Engineer: How does an antibody grip a surface rich in arginine and lysine, with polar loops and patches of exposed helix in between? That is the problem at this site on a DNA/RNA non-specific endonuclease from Lactobacillaceae.

The target: MKYTGQTVVEINHNQPTFSQDDLQIKEGGWQKLSSLDWLGRPQVANALLNQKLMPPSQKYKARERLTIKTPGYHAIKTGTNTTDWLYNRIHLIGYQFTGLNNEAKNLITGTRQLNAVSRVNAKSMVTYETEIADYLHQSKNNYVRYQVKPIYKSVELVPRGVHMMAQSNDNTLKFNIYVFNVQDGWTINYLNGNAERSE

The starting Fv, numbered sequentially along each chain: VH: QVQLQQSGAELMKPGASVKISCKATGYGSYGLIIEWVKQRPGHGLEWIGEILLYDGETHYNEKFKGKATFTADKSSNTAYMQLSSLTSEDSAVYYCARHTFFNDEDDIYWGQGTSVTVSS VL: DIKMTQSPSSMYASLGERVTITCKASQDIKDNVNWFQQKPGKSPKTLIYRLDDEDDGVPSRFSGSGSGQDYSLTISSLEYEDMGIYYCLQDRSVQSTFGSGTKLEIK

Predicted structure:
Amino acid sequence: MKYTGQTVVEINHNQPTFSQDDLQIKEGGWQKLSSLDWLGRPQVANALLNQKLMPPSQKYKARERLTIKTPGYHAIKTGTNTTDWLYNRIHLIGYQFTGLNNEAKNLITGTRQLNAVSRVNAKSMVTYETEIADYLHQSKNNYVRYQVKPIYKSVELVPRGVHMMAQSNDNTLKFNIYVFNVQDGWTINYLNGNAERSE
Amino acid sequence: QVQLQQSGAELMKPGASVKISCKATGYGSYGLIIEWVKQRPGHGLEWIGEILLYDGETHYNEKFKGKATFTADKSSNTAYMQLSSLTSEDSAVYYCARHTFFNDEDDIYWGQGTSVTVSS
Amino acid sequence: DIKMTQSPSSMYASLGERVTITCKASQDIKDNVNWFQQKPGKSPKTLIYRLDDEDDGVPSRFSGSGSGQDYSLTISSLEYEDMGIYYCLQDRSVQSTFGSGTKLEIK
Repeated sequence: MKYTGQTVVEINHNQPTFSQDDLQIKEGGWQKLSSLDWLGRPQVANALLNQKLMPPSQKYKARERLTIKTPGYHAIKTGTNTTDWLYNRIHLIGYQFTGLNNEAKNLITGTRQLNAVSRVNAKSMVTYETEIADYLHQSKNNYVRYQVKPIYKSVELVPRGVHMMAQSNDNTLKFNIYVFNVQDGWTINYLNGNAERSE
Repeated sequence: QVQLQQSGAELMKPGASVKISCKATGYGSYGLIIEWVKQRPGHGLEWIGEILLYDGETHYNEKFKGKATFTADKSSNTAYMQLSSLTSEDSAVYYCARHTFFNDEDDIYWGQGTSVTVSS
Repeated sequence: DIKMTQSPSSMYASLGERVTITCKASQDIKDNVNWFQQKPGKSPKTLIYRLDDEDDGVPSRFSGSGSGQDYSLTISSLEYEDMGIYYCLQDRSVQSTFGSGTKLEIK
């Protein structure tokens, strides 16, 4: 997969590939995080999301500061504002869905462009996480089967991108996407997370 | 660049109501929390409360219950605060500030302030 | 409500001096402290959102520190542009609470 200027690309014509077993709703919502690999890297995260798993809104504001240093993380400023950091510690399954925060199995090193850009012409993980959250808030009977997989090349500590797919229980929300772990204007060494401005 | 644009200054009579706005523009985040802050001349900052634009949930400082009412228009990312039954005690600069909670974007960004003057 | 006791209420300092402002919370706020600067006639500006990341080793001229109930803002070398009023804010609870402010003036 090669980055050509679009942070988000569709996979399989935007259709998820969940099996019938994957889609079954037996005892309500759940999440399942894979063990870290031998390099300490997070692997695939799976969930069947519903409203019951979501933390109360009061807890969102009281969310603890993220303290885990994810593989390849470096604190690199891109500008003078408090949010101008090259990397974020990025949840695979978003905090808003389950309230899980400082969990190493659920956190990767990713760029702000991958994580949190949502404009008319620019999409990221947050764009699709918002669609899921909107769907879940419509009804307590709404479920979304959701999978997030960081994609690594060989022994690189920083993933090249994130594969995300989702399917709601009524099939009205479906997507299958790849989100590139890039920051325009920056060259990233995915082996160790070192980075420098491009020219 | 995130920007918060507040509505202009208001000169009001006692007993009236006023509604001030705070519009978020720029790249980035959804799931905004808009916080409202009062500052009387020569005084410190006082938290009034907040609205979660995502679902419209509100939280008020008990001191301001009945005085302030928050609403929002999610489609335009605009929050509103209405102040009712105005008195001279309500003369202040009112700030909005933005906080997000859906991802790891960690900041509180401030609007330019709206001056409300209540004259007898 | 979590109370934030900020000190000093005002201070004078010289250019180039290291300046420290403190906030004490009435209970453990789990590092959920923010620091703001307000210049006359201007809106507040965020200086520190929660504690800074310590791993890069590059110190900012403004730094936050502390834990539990006791927190500080430090200006490593005071500049003329740093004059103003400084506030802390806890956002650990739903009821956010400001400190009373510290007015910083240059001798």

Analyst: Every structure and outcome here comes from comparing computed models, and none is measured.

Engineer: Heavy Y30 rests against target T130. Say whether Y30T hurts or helps binding.

Analyst: Neither, by prediction, so Y30 stays. Threonine packs on target A133 and hydrogen-bonds to D134, perhaps making up for the missing ring.

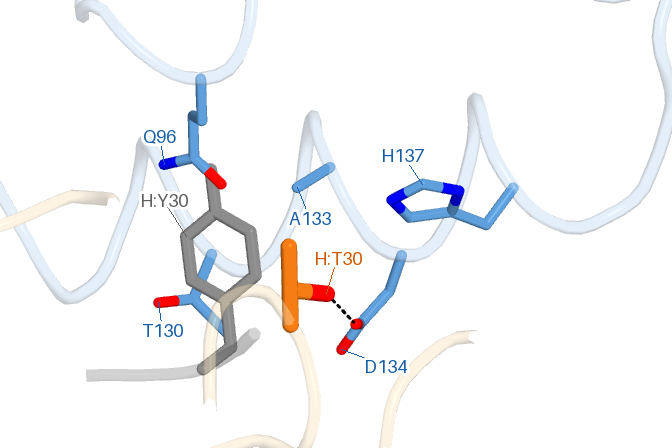
Heavy Y30T near target T130, A133 and D134, with the old side chain gray, the new one orange and target residues blue. Here and below, any dashes link polar atoms that lie close in one sampled model; some don't hold up in repeat predictions, and the text doesn't count them.

Engineer: Light D53 forms a salt bridge with target R89. Does D53E compromise recognition?

Analyst: Yes, predicted recognition suffers. The variant has no reliable pose, so I can only suspect that the longer acid fits poorly.

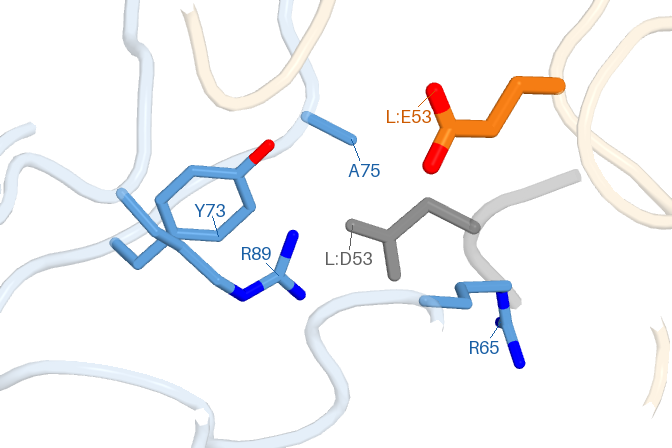
Light D53E laid onto the earlier pose, near target R65 and R89.

Engineer: Heavy Y54 lies against target H137. True or false: Y54L would cost some binding.

Analyst: False; predicted binding holds, but without a gain Y54 stays. Leucine also packs on H137, suggesting that a nonpolar contact suffices.

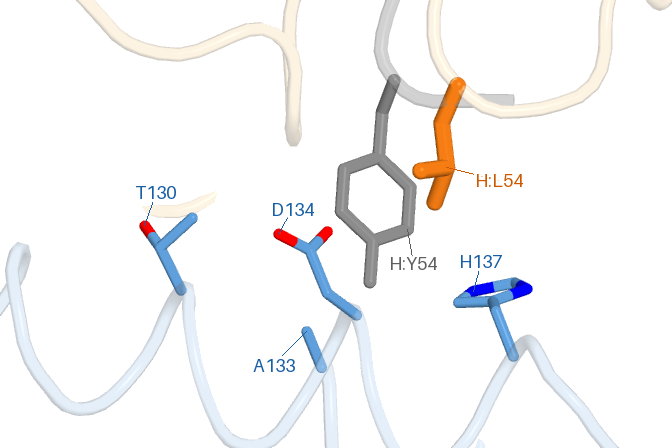
Heavy Y54L near target D134 and H137.

Engineer: Heavy G28 only grazes target S118. Would the antibody bind better or worse after G28I?

Analyst: Better, in the prediction, and this becomes the current lead. Isoleucine merely brushes target T130, so the benefit may be indirect, perhaps from a less flexible loop. Heavy F101, N103 and D104 gain packing on target K61, N115 and R89 respectively, while heavy F102 leaves target Q96.

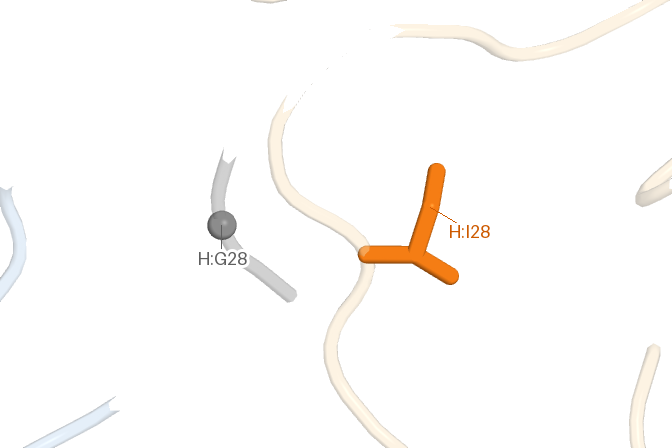
Heavy G28I, with the old binder laid onto the new pose and no target residue close enough to draw.

Engineer: Heavy G31 skims target Y60, and light L51 packs on target R65. Assess whether heavy G31F + light L51A is likely to gain or lose affinity.

Analyst: It is predicted to lose a great deal, and no dependable pose emerges. Added bulk or lost packing could be responsible, but the swaps cannot be separated.

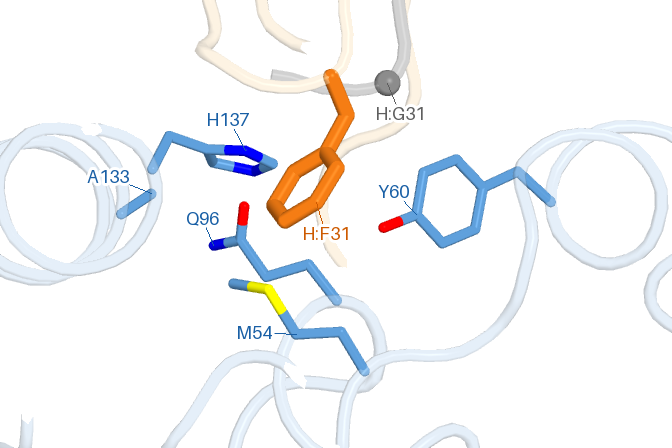
Heavy G31F near target Y60, Q96 and H137.

Engineer: In the current lead, light D53 pairs with target R65 and R89 and hydrogen-bonds to Y73. Tell me if D53E compromises binding here.

Analyst: Yes, severely, by prediction, and again the pose is uncertain. Since the charge is unchanged, aspartate's shorter reach probably matters.

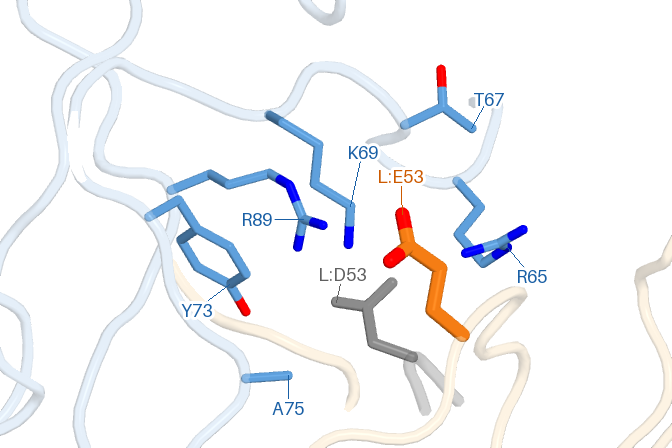
Light D53E laid onto the earlier pose, near target R65, Y73 and R89.

Engineer: Heavy D106 forms a salt bridge with target R63, and light S93 hardly meets target K61. Does heavy D106N + light S93Y hurt or help?

Analyst: It hurts predicted binding. The tyrosine's backbone hydrogen-bonds to K61, but asparagine only grazes R63. Losing that charge pair is a plausible cause, though neither swap is isolated.

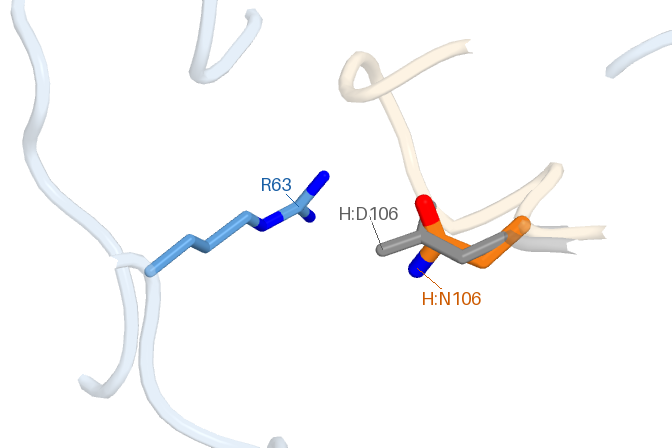
Heavy D106N beside target R63.

Engineer: Heavy Y30 now packs on target A133 and H137. Does Y30K compromise recognition?

Analyst: Yes, predicted recognition falls sharply. Lysine finds no lasting contact. Threonine was tolerated earlier, so the trouble may be a long, positive side chain more than the absent ring.

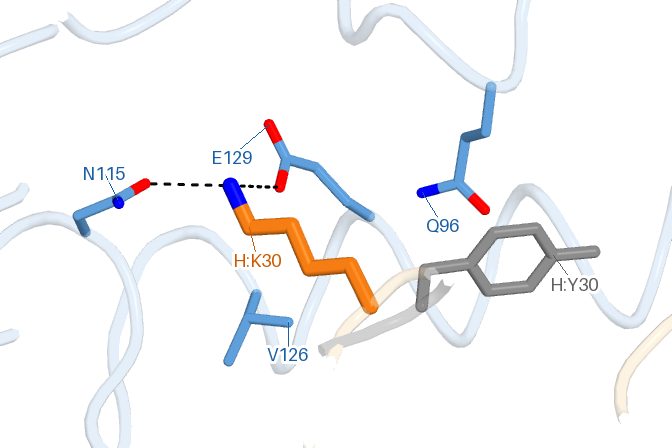
Heavy Y30K near target Q96, V126 and E129, with the old binder laid onto the new pose.

Engineer: Heavy I33 packs on target K61. Heavy N103 packs against and hydrogen-bonds to target N115, and its backbone bonds to R63. True or false: I33Y + N103D would cost some binding.

Analyst: False; predicted binding improves, and both swaps join G28I in the current lead. Tyrosine keeps the K61 packing and hydrogen-bonds to the backbone of target S57. Aspartate keeps the bonds to R63 and N115 and adds one to target H91. Either new bond could help, as could more negative charge at a basic site.

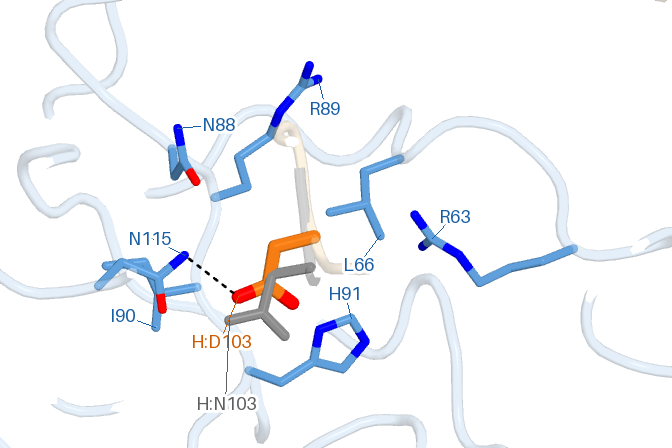
Heavy N103D near target R63, H91 and N115.

Engineer: Heavy D107 hydrogen-bonds to target T82 and packs on T83, while light N32 has no regular partner. Is binding better or worse after heavy D107R + light N32H?

Analyst: Much worse, the models suggest. Arginine keeps only the T83 packing, and histidine reaches target A62 and the backbone of K61. The pose shifts, and heavy E35 loses its salt bridge to K61. Charge reversal may be to blame, but so may the histidine.

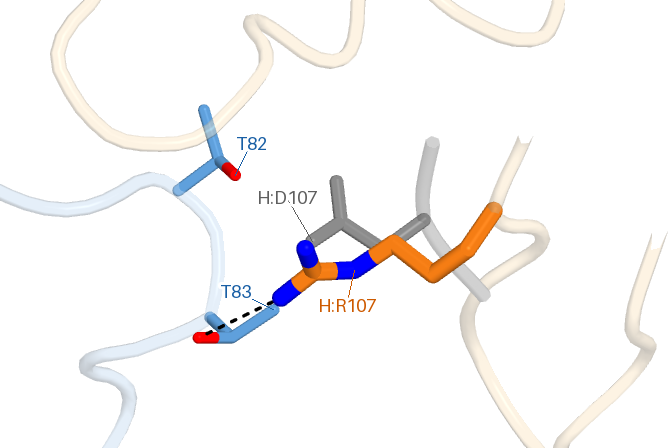
Heavy D107R beside target T82 and T83.

Engineer: Heavy Y30 now lies against target Q96 and H137. Heavy D104 packs on target N88 and R89, engaging both the charge and backbone of R89. Is Y30V + D104E likely to gain or lose affinity?

Analyst: A large loss is predicted. Valine keeps only Q96, while glutamate retains aspartate's contacts and adds target L66. The light chain loses contacts with target T82 and R65, but none of this shows which swap is responsible.

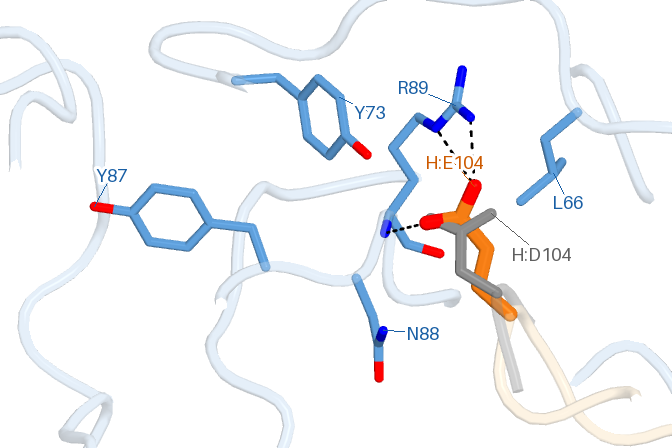
Heavy D104E near target L66, N88 and R89.

Engineer: Heavy F102 sits against target N115, A116 and V126. Tell me if F102L compromises binding.

Analyst: Yes, predicted binding drops steeply. Leucine reaches only V126, and is probably too small to cover the patch.

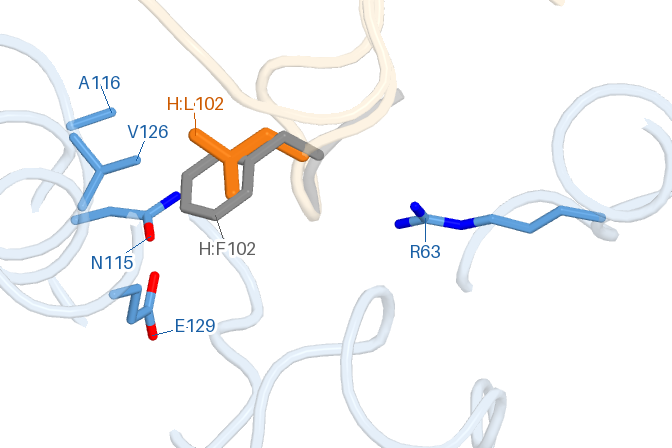
Heavy F102L near target N115, A116 and V126.

Engineer: Heavy L52 packs on target S57. Say whether L52Y hurts or helps.

Analyst: It hurts badly in the prediction. Tyrosine makes no stable contact, the pose moves, and heavy Y33 comes off target K61. The ring may not fit where leucine does.

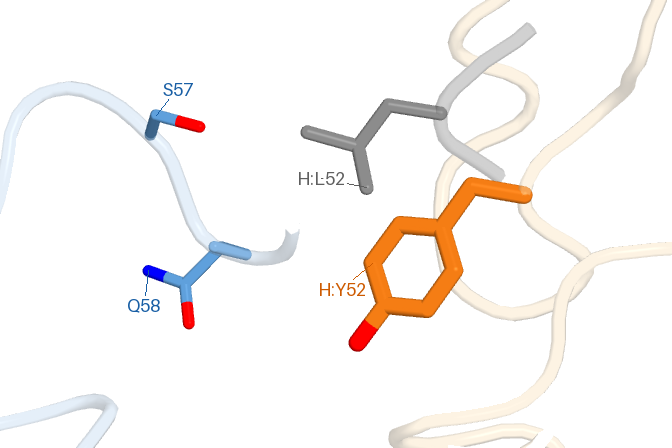
Heavy L52Y near target S57 and Q58.

Engineer: Heavy E105 packs on target N88, R112 and A116, with a hydrogen bond to N88 and a salt bridge to R112. Does E105D compromise recognition?

Analyst: Yes, predicted recognition weakens. Only the salt bridge survives, so glutamate's extra length seems to supply the rest.

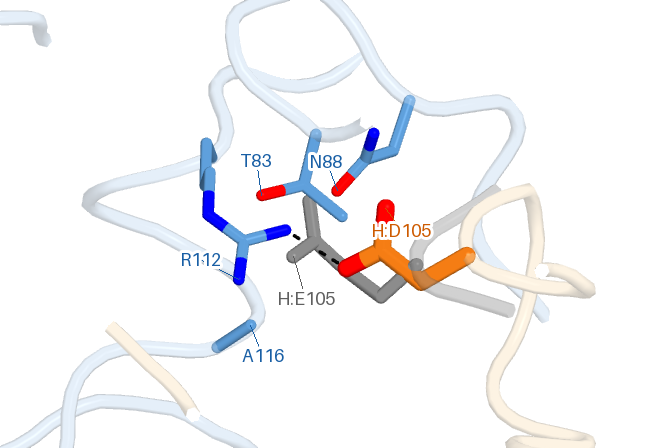
Heavy E105D near target N88, R112 and A116.

Engineer: Back to heavy L52, against target S57. True or false: L52E would cost some binding.

Analyst: True, much of the predicted binding is lost. Glutamate finds no steady partner, and heavy Y33 and E35 both let go of target K61. Together with tyrosine, this suggests a place for a compact, nonpolar side chain.

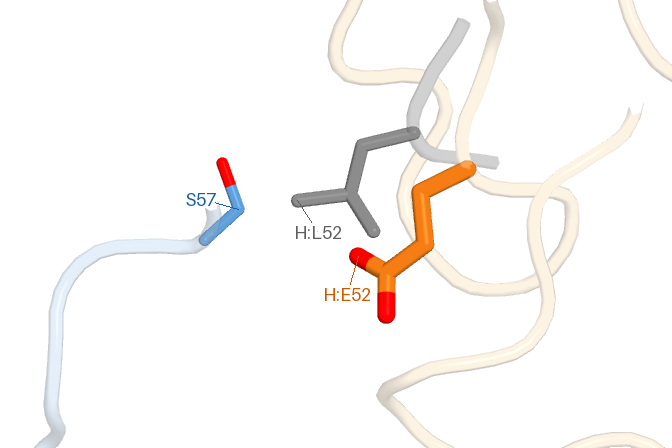
Heavy L52E beside target S57.

Engineer: Take heavy F102 again, on target N115, A116 and V126. Would binding be better or worse after F102W?

Analyst: Far worse, by prediction. Tryptophan keeps A116 and V126 but misses N115, and heavy D103 ends up near the like charge of target E129. With smaller and larger replacements both losing, phenylalanine's particular shape appears to matter.

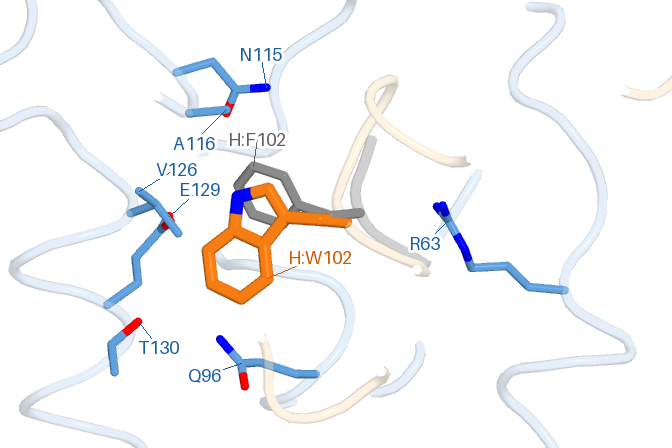
Heavy F102W near target N115, A116, V126 and E129.

Engineer: Heavy E50 packs on target K61 and forms a salt bridge with it. Assess whether E50Y is likely to gain or lose affinity.

Analyst: It is expected to lose heavily. Tyrosine still packs on K61, and light S96 gains a hydrogen bond to it, but apparently neither replaces the charge pair.

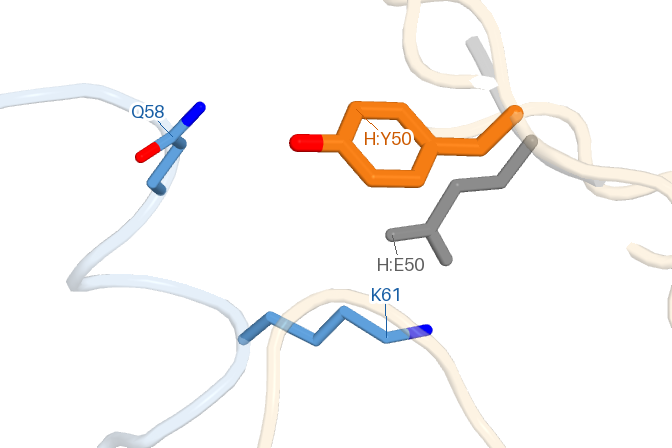
Heavy E50Y near target Q58 and K61.

Engineer: Which design comes out best overall?

Analyst: The one with heavy G28I + I33Y + N103D. Its predicted binding is far better than the starting design's, though the modelled interface is only moderately certain.

Its sequence: VH: QVQLQQSGAELMKPGASVKISCKATGYISYGLYIEWVKQRPGHGLEWIGEILLYDGETHYNEKFKGKATFTADKSSNTAYMQLSSLTSEDSAVYYCARHTFFDDEDDIYWGQGTSVTVSS VL: DIKMTQSPSSMYASLGERVTITCKASQDIKDNVNWFQQKPGKSPKTLIYRLDDEDDGVPSRFSGSGSGQDYSLTISSLEYEDMGIYYCLQDRSVQSTFGSGTKLEIK

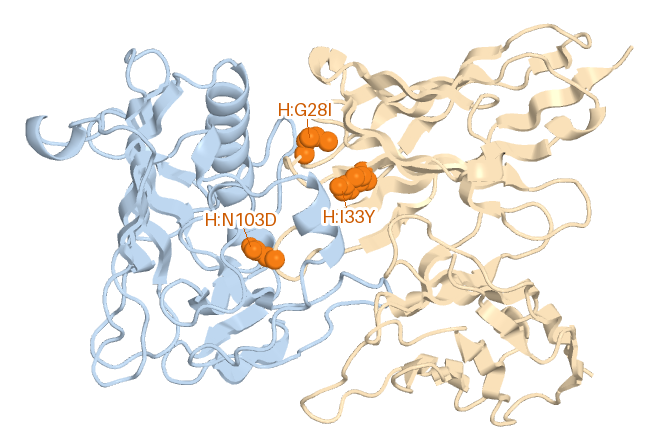
The whole final complex, with the target pale blue, the binder pale orange and side chains that differ from the start as orange spheres.

Engineer: So what does this target want from a binder?

Analyst: The predictions favor acids of the appropriate length facing its basic residues: heavy E50 at target K61, the longer heavy E105 at R112, and the shorter light D53 at R65. The acidic run from heavy D103 to D107 also reaches target R63, R89, H91 and T82, although its aspartates were changed only in paired swaps.

They also favor closely fitted packing, with heavy F102 on target N115, A116 and V126, and heavy L52 on S57. Isoleucine is preferred to glycine at heavy 28, and heavy Y33, alongside D103, is favored near target S57 and K61. Heavy 54 and 30 accept leucine and threonine respectively, at least in the starting design. The models argue against lysine at heavy 30, resizing heavy F102, a ring or an acid at heavy 52, giving up the charge of heavy E50, and treating aspartate and glutamate as interchangeable.